Side-chain edits in a nanobody designed against the iron transporter FeoA

Target, FeoA from Pseudomonadota: MDMSRTVVPALDLVSLPRRQRATVAAIDWTRLAVPEARRLRELGFDEGVAVEVLHRASLGSGPIACRIGRMTVALRRAVAGAVHVAPATAE

Starting nanobody: QVQLQESGGGLVQPGGSLRLSCAASGSISSDDTVGWYRQAPGKQREPVAISLSGGRTKYAEPVKGRFTISRDNAQNKVYLQMNSLKPEDTAVYYCWLFSRARRTLSWGQGTQVTVSS

This is the structural model for those sequences.
């Protein structure tokens, strides 16, 4: 069986390059405490929603600022790591 | 691992219809998310349609009411029915699949759709 190089491990919001547009493909709700899951839903995170990472406060440690719809929100990295995305383009 | 291959693209006149197919080499589960992106010449790839876990669908504003995503999980296929085509729909169309069980994202190679007189 021939394996395609177009099959990759899922990308999450922590790993999404800055300013790259993406679509939320899945949210791993089981990784989130109830208040975290509720906050994500109140902020508008759901499968199929457009998202983009705008800024990281510091390398590997700080919160992630992202755009969801017309809002800019900050997420703890643990929360952002539960959000899997289909990026629009690699560059 | 799931490989994807699109087909059904081609040249069509404005107002015409095309049905794109995306064949998956492996199983598509009902809790997987599948979608279509497109890339027009000189533009970034943009979302078109998505079939969510549980069968809900969402569409980009320019295609709402004209395009319909569907899937046949028994045959491992995803479809994009494109009606009332316009020249601005000209693009390479890519299907993608997020496999929840495998935690992988698969992309197809793309199929060209050209809408021109």
């Amino acid at each position: 069986m021939d394996m395609s190089r177009t099959v990759v491990p899922a990308l999450d919001l922590v790993s999404l390059p800055r300013r790259q547009r993406a679509t939320v493909a899945a949210i791993d709700w089981t990784r989130l405490a109830v208040p975290e899951a509720r906050r994500l839903r109140e902020l508008g995170f759901d499968e199929g929603v457009a998202v983009e990472v705008l800024h990281r406060a510091s390398l590997g440690s700080g919160p992630i600022a992202c755009r969801i719809g017309r809002m800019t929100v900050a997420l703890r990295r643990a929360v952002a790591g539960a959000v899997h995305v289909a990026p629009a383009t690699a560059e | 691992q799931v490989q994807l291959q699109e087909s059904g693209g081609g040249l069509v006149q404005p107002g015409g219809s095309l049905r794109l197919s995306c064949a998956a080499s492996g199983s598509i589960s009902s809790d997987d998310t599948v979608g279509w992106y497109r890339q027009a010449p000189g533009k970034q790839r943009e979302p078109v349609a998505i079939s969510l876990s549980g069968g809900r669908t969402k569409y980009a504003e320019p295609v709402k009411g004209r395009f319909t995503i569907s899937r046949d999980n028994a045959q491992n296929k995803v479809y994009l029915q494109m009606n009332s085509l316009k020249p601005e729909d000209t693009a390479v169309y890519y299907c993608w699949l997020f496999s929840r069980a495998r935690r992988t994202l698969s992309w197809g190679q793309g199929t060209q759709v050209t809408v021109s007189s």

The site combined a largely nonpolar strand surface of FeoA (Val7, Val8, Ala25, Ala26, Ala86) with acidic loop residues (Asp28, Asp46, Glu47). The nanobody's CDR3 lay along the strands, and its CDR2 faced target Asp46 to Gly48. Numbering is sequential along each chain rather than by an antibody scheme, and all edits are in the nanobody. Every statement about binding rests on scoring the interfaces of predicted structures, so neither structures nor outcomes were measured.

Variant 1, p.Thr33Phe with p.Leu52Tyr, ranked far below the starting design, the initial running best. Thr33 in CDR1 had hydrogen-bonded to the backbone of target Ala25, and Leu52 in CDR2 had rested against target Glu47. No reliable pose emerged, perhaps because phenylalanine adds bulk and lacks threonine's hydroxyl.

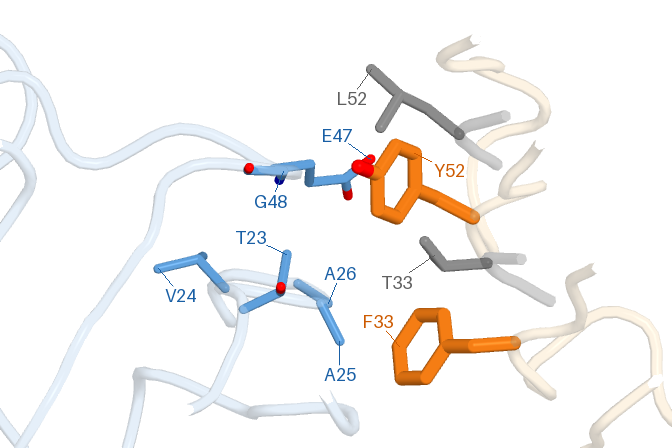
p.Thr33Phe and p.Leu52Tyr near target Ala25 and Glu47, with old side chains gray, new ones orange and target residues blue. These views use one predicted model apiece and draw its polar contacts as dashes; a bond that most other predictions lack is treated as absent in the text.

Variant 2 combined p.Thr33Trp, p.Ser53Lys and p.Thr104Tyr, and computed binding went down sharply. Ser53 had hydrogen-bonded to target Glu47, while Thr104 in CDR3 had touched target Val7 and Val8. The complex became uncertain; all three replacements were larger, suggesting crowding.

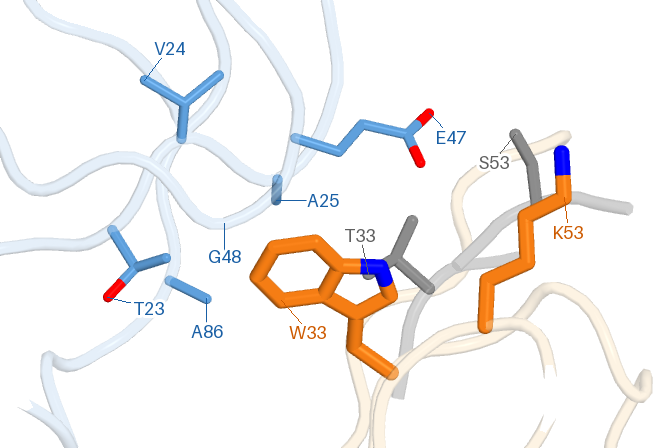
p.Thr33Trp and p.Ser53Lys near target Ala25 and Glu47.

With p.Arg56Asn, p.Lys58Arg and p.Leu105Val, variant 3 was much less likely to bind, by the model. Arg56 and Lys58 had formed salt bridges with target Asp46. Leu105 had paired its backbone with target Val8 and leaned on target Ala86. Lost charge or shorter reach could explain the unresolved pose.

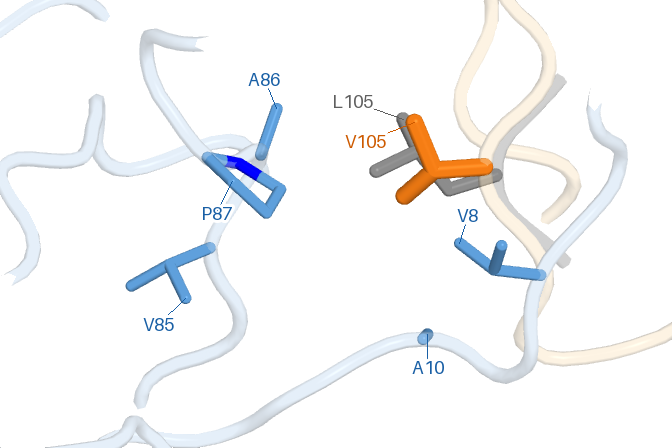
p.Leu105Val near target Val8 and Ala86.

Predicted affinity fell steeply for variant 4, p.Phe98Leu with p.Thr104Ile. The Phe98 ring in CDR3 had covered target Ala10, Ala25, Ala26 and His84. The binder could not be placed reliably, possibly because leucine covers this patch poorly, although Thr104 also lost its hydroxyl.

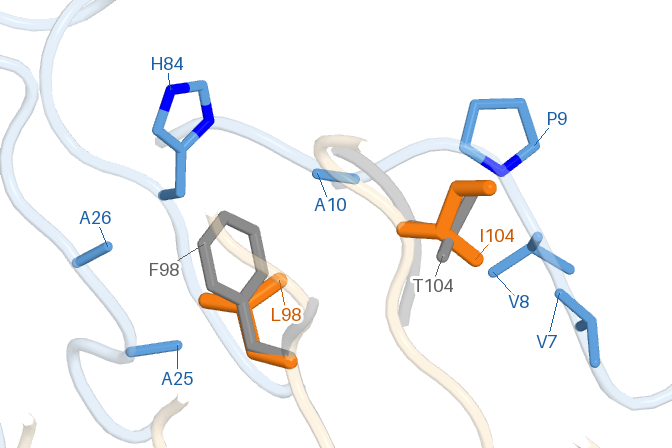
p.Phe98Leu and p.Thr104Ile laid onto the earlier pose, near target Val7, Val8, Ala25 and His84.

Variant 5, p.Thr33Tyr with p.Arg103Lys, was predicted to be very harmful. Arg103 had formed a salt bridge with target Asp28, close to the like-charged target Arg31. No dependable pose was found. Lysine keeps the charge, making another ring at 33 the likelier cause.

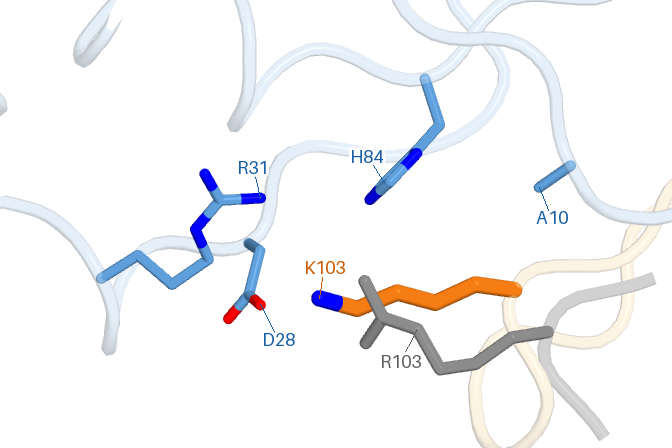
p.Arg103Lys laid onto the earlier pose, near target Asp28 and Arg31.

The edits p.Arg100Tyr and p.Ser106Gly made variant 6 rank far lower. Arg100 had paired with target Glu47, whereas Ser106 only grazed target Thr6 and Val7. Tyrosine cannot replace a salt bridge, and glycine may loosen CDR3; either could have left the pose uncertain.

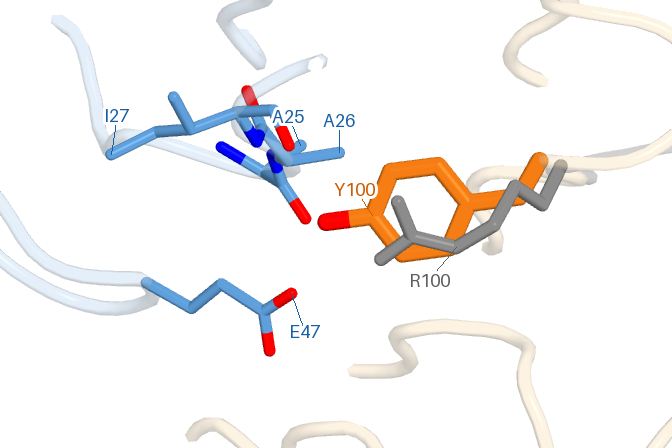
p.Arg100Tyr laid onto the earlier pose, near target Ile27 and Glu47.

For variant 7, carrying p.Arg56Lys, p.Phe98Gly and p.Thr104Asn, computed binding dropped heavily. No trustworthy complex resulted. Glycine probably left the patch around target Ala25 uncovered, and asparagine is a more polar neighbor than threonine for the target's valines.

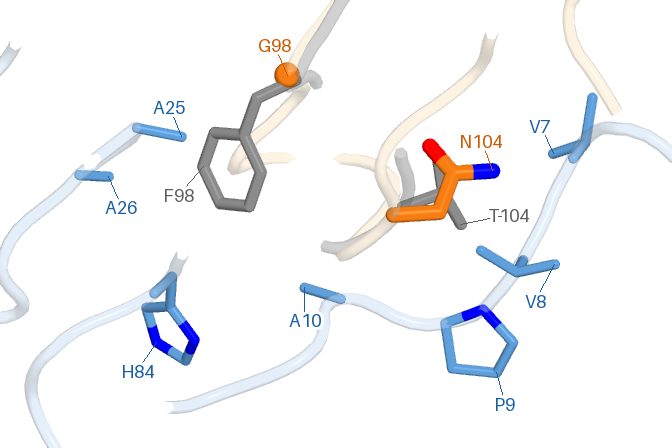
p.Phe98Gly and p.Thr104Asn laid onto the earlier pose, near target Val7, Val8, Ala25 and His84.

Variant 8 brought together p.Thr33Tyr, p.Ser53Asn and p.Leu105Ile, and ranked far lower. Its placement was unresolved, as with every earlier ring at 33. Changes to the Ser53 bonds with target Glu47, or to side-chain branching beside target Ala86, may have contributed.

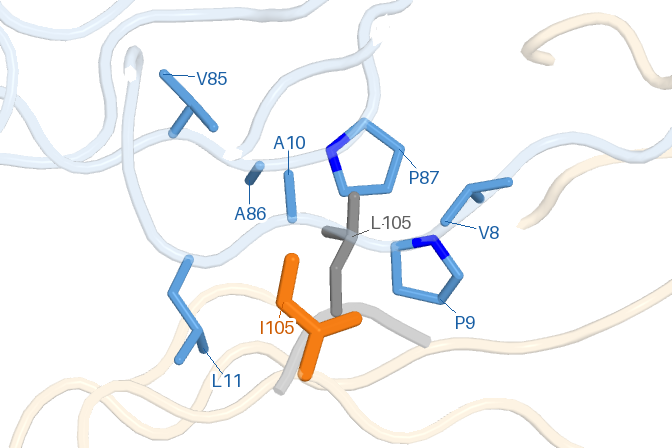
p.Leu105Ile near target Val8 and Ala86.

In variant 9, p.Thr33Asn, p.Ser53Thr and p.Thr104Asp were together predicted to be strongly harmful. The first two remained polar but altered hydrogen-bond geometry, and the third put a charge where threonine had met target Val7 and Val8. Without a reliable pose, these effects stayed conjectural.

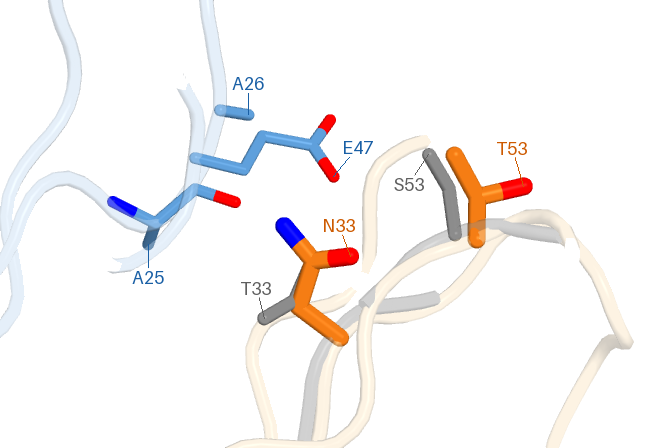
p.Thr33Asn and p.Ser53Thr laid onto the earlier pose, near target Ala25 and Glu47.

Variant 10, p.Lys58Leu with p.Leu105Glu, was far less likely to bind, by the model. Leucine could neither pair with target Asp46 nor donate Lys58's hydrogen bond to the target Glu47 backbone, and glutamate seemed ill-suited to target Ala86. The binding mode was undetermined.

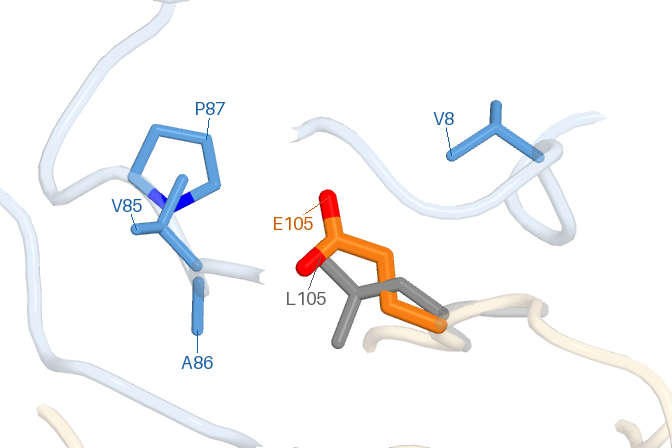
p.Leu105Glu laid onto the earlier pose, near target Val8 and Ala86.

With p.Phe98Tyr and p.Arg103Lys, variant 11 ranked higher and became the running best. Tyr98 kept the ring contacts and added a hydrogen bond to target His84. Lys103 retained the backbone bond to target Ala10 and the Asp28 salt bridge, touched His84, and no longer approached Arg31. Both edits plausibly helped, although framework Trp107 lost contact with target Pro87.

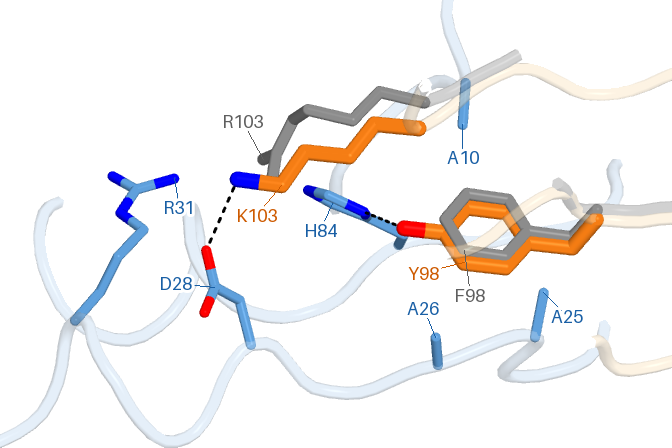
p.Phe98Tyr and p.Arg103Lys near target Ala25, Asp28, Arg31 and His84.

Variant 12 added p.Ile50Thr and p.Arg56Ser; predicted affinity rose, and both were carried forward. Thr50 met target Gly48 as isoleucine had. Arg56 had no steady contact in the preceding design, and neither did serine. Thr33 gained a hydrogen bond to target Glu47 while Leu105 lost contact with target Ala10, so the contacts did not clearly explain the gain.

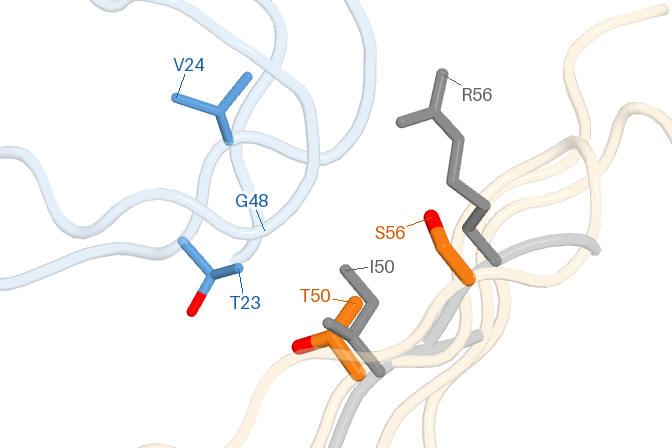
p.Ile50Thr and p.Arg56Ser near target Thr23, Val24 and Gly48.

Computed binding went up with p.Leu52Gly, p.Ser56Arg and p.Arg102Asp, making variant 13 the running best. Gly52 only brushed target Glu47, but the restored Arg56 bridged both Asp46 and Glu47, perhaps using the room leucine had vacated. Lys58 also reached target Val49. Position 102 made no steady contact before or after. Thr33 lost its bond to Glu47, and framework Tyr37 its packing against target Thr23.

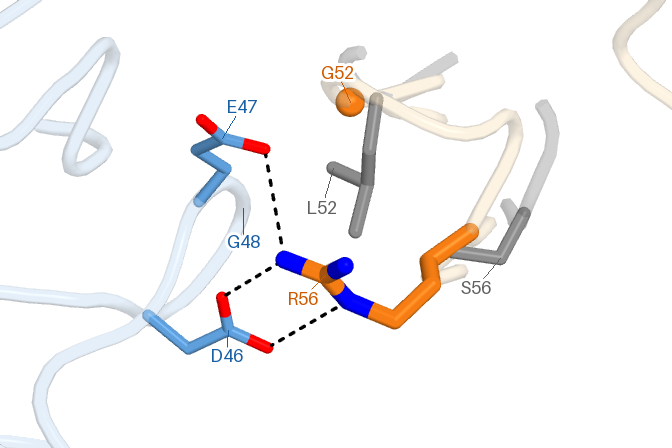
p.Leu52Gly and p.Ser56Arg near target Asp46, Glu47 and Gly48.

Variant 14, comprising p.Thr50Tyr, p.Ser53Ala and p.Tyr98Gln, ranked far below that running best. It put bulk where Thr50 had met target Gly48, removed the hydroxyl facing target Glu47, and gave up the ring at 98. Any of these might explain why no pose was dependable.

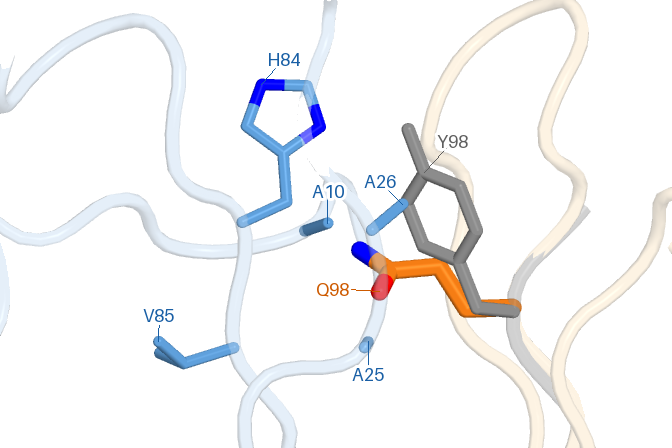
p.Tyr98Gln laid onto the earlier pose, near target Ala25, Ala26 and His84.

A large fall in predicted affinity followed p.Ser53Ile, p.Tyr98Ile and p.Ser106Ala in variant 15. Isoleucine side chains could not replace the hydrogen bonds to target Glu47 and His84. Those losses seemed likelier causes of the uncertain pose than trimming the peripheral Ser106.

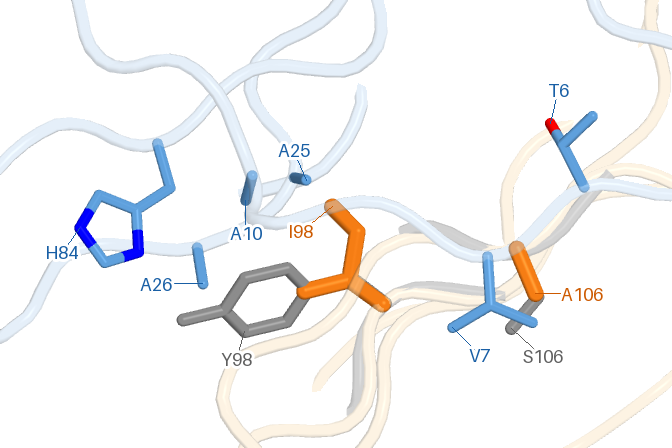
p.Tyr98Ile and p.Ser106Ala laid onto the earlier pose, near target Thr6, Val7, Ala25 and His84.

Variant 16, p.Gly52Arg with p.Tyr98Phe, ranked much lower. Arg52 formed a salt bridge with target Asp46 and bonded to the target Glu47 backbone, but Lys58 lost its own bond there, suggesting competition. Phe98 kept the ring contacts without the hydrogen bond to target His84.

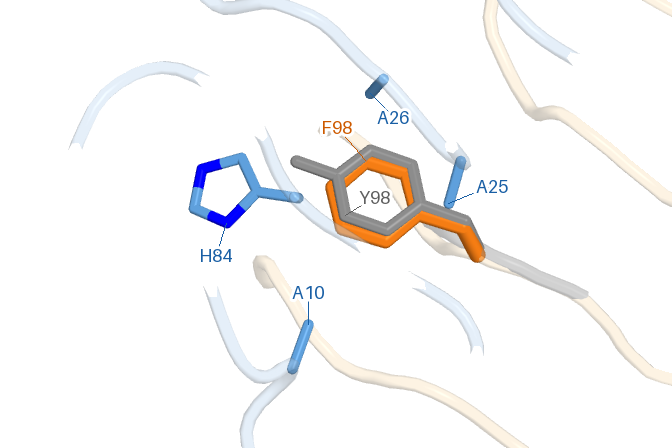
p.Tyr98Phe near target Ala10, Ala25, Ala26 and His84.

Pairing p.Gly52Arg with p.Lys58His in variant 17 sent computed binding down. Arg52 again bridged target Asp46. His58 bonded to the target Gly48 backbone but lacked lysine's contacts with Asp46, Glu47 and Val49, and framework Gln109 lost contact with target Arg5. The new arginine apparently did not compensate.

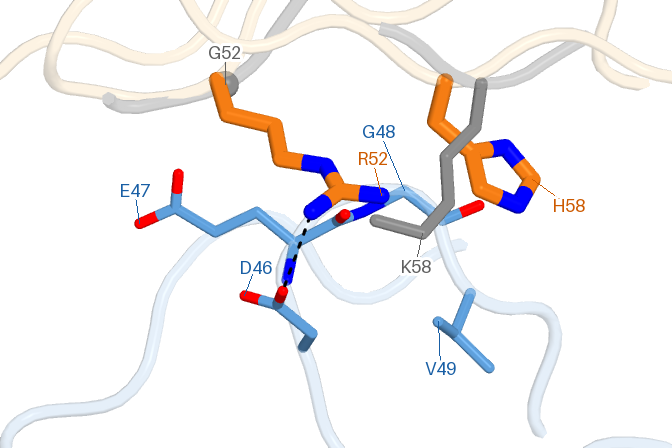
p.Lys58His and p.Gly52Arg near target Asp46, Glu47, Gly48 and Val49.

Variant 18, p.Arg56Ser with p.Tyr98Pro, was predicted to be severely harmful. The model could not settle on a complex. Proline removed the ring over target Ala25 and would constrain the backbone. Ser56 had been tolerated in variant 12, but here it replaced an arginine engaged with target Asp46 and Glu47.

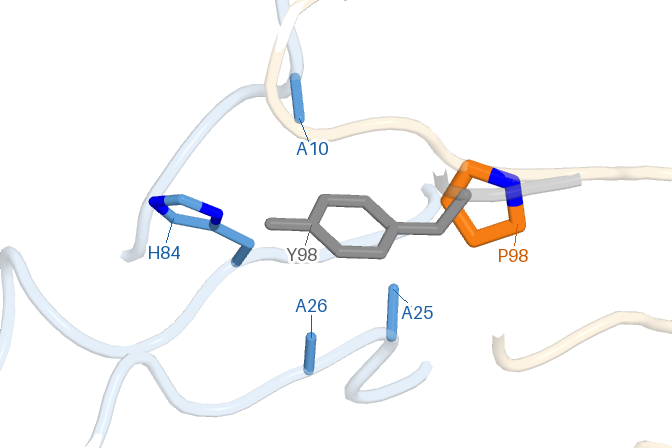
p.Tyr98Pro laid onto the earlier pose, near target Ala25, Ala26 and His84.

With p.Arg56Lys and p.Thr104Ile, variant 19 was much less likely to bind, by the model. No reliable pose was obtained, although the charge at 56 and the branching at 104 were conserved. Lysine may span target Asp46 and Glu47 less well, or isoleucine may crowd target Val7 and Val8.

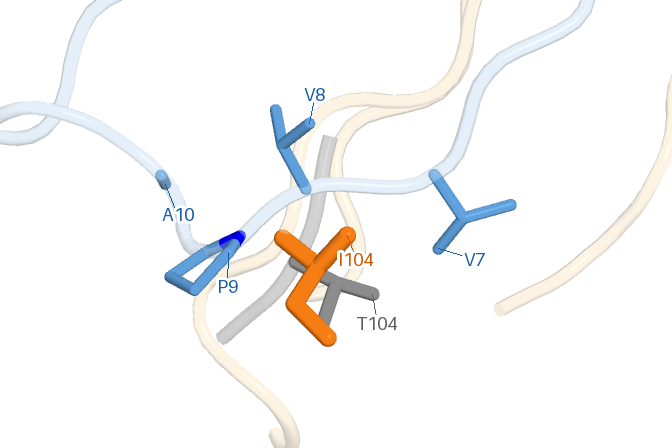
p.Thr104Ile laid onto the earlier pose, near target Val7, Val8, Pro9 and Ala10.

Variant 13 was the best overall and ranked far above the start, with a confidently predicted interface. Its net edits were p.Ile50Thr, p.Leu52Gly, p.Phe98Tyr, p.Arg102Asp and p.Arg103Lys.

Final nanobody: QVQLQESGGGLVQPGGSLRLSCAASGSISSDDTVGWYRQAPGKQREPVATSGSGGRTKYAEPVKGRFTISRDNAQNKVYLQMNSLKPEDTAVYYCWLYSRADKTLSWGQGTQVTVSS

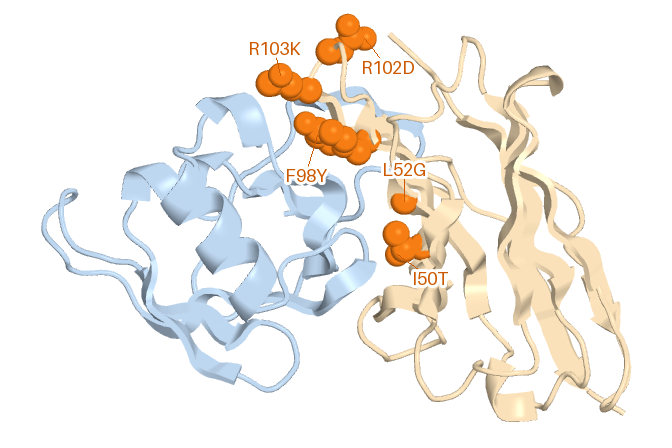
The final complex, with the target pale blue, the binder pale orange and side chains differing from the start as orange spheres.

No edit was tested alone, so individual preferences remained inferences. The predictions favored an aromatic ring at binder position 98, preferably tyrosine, covering the target's alanine patch and bonding to His84. They favored positive charges facing the target's acidic loops: Arg56 and Lys58 at Asp46, Arg56 and Arg100 at Glu47, and Lys103 at Asp28. Small binder residues suited the surroundings, with hydroxyls at Thr33 and Ser53, threonine at 50 and glycine at 52. Binder Thr104 and Leu105 held the target strand around Val8, while the unedited Tyr37 and Trp96 met target Ala86. The changes to avoid, by these predictions, were rings at 33, nonaromatic residues at 98, arginine at 52, acids at 104 or 105, and even conservative replacements at 53, 58, 104 and 105.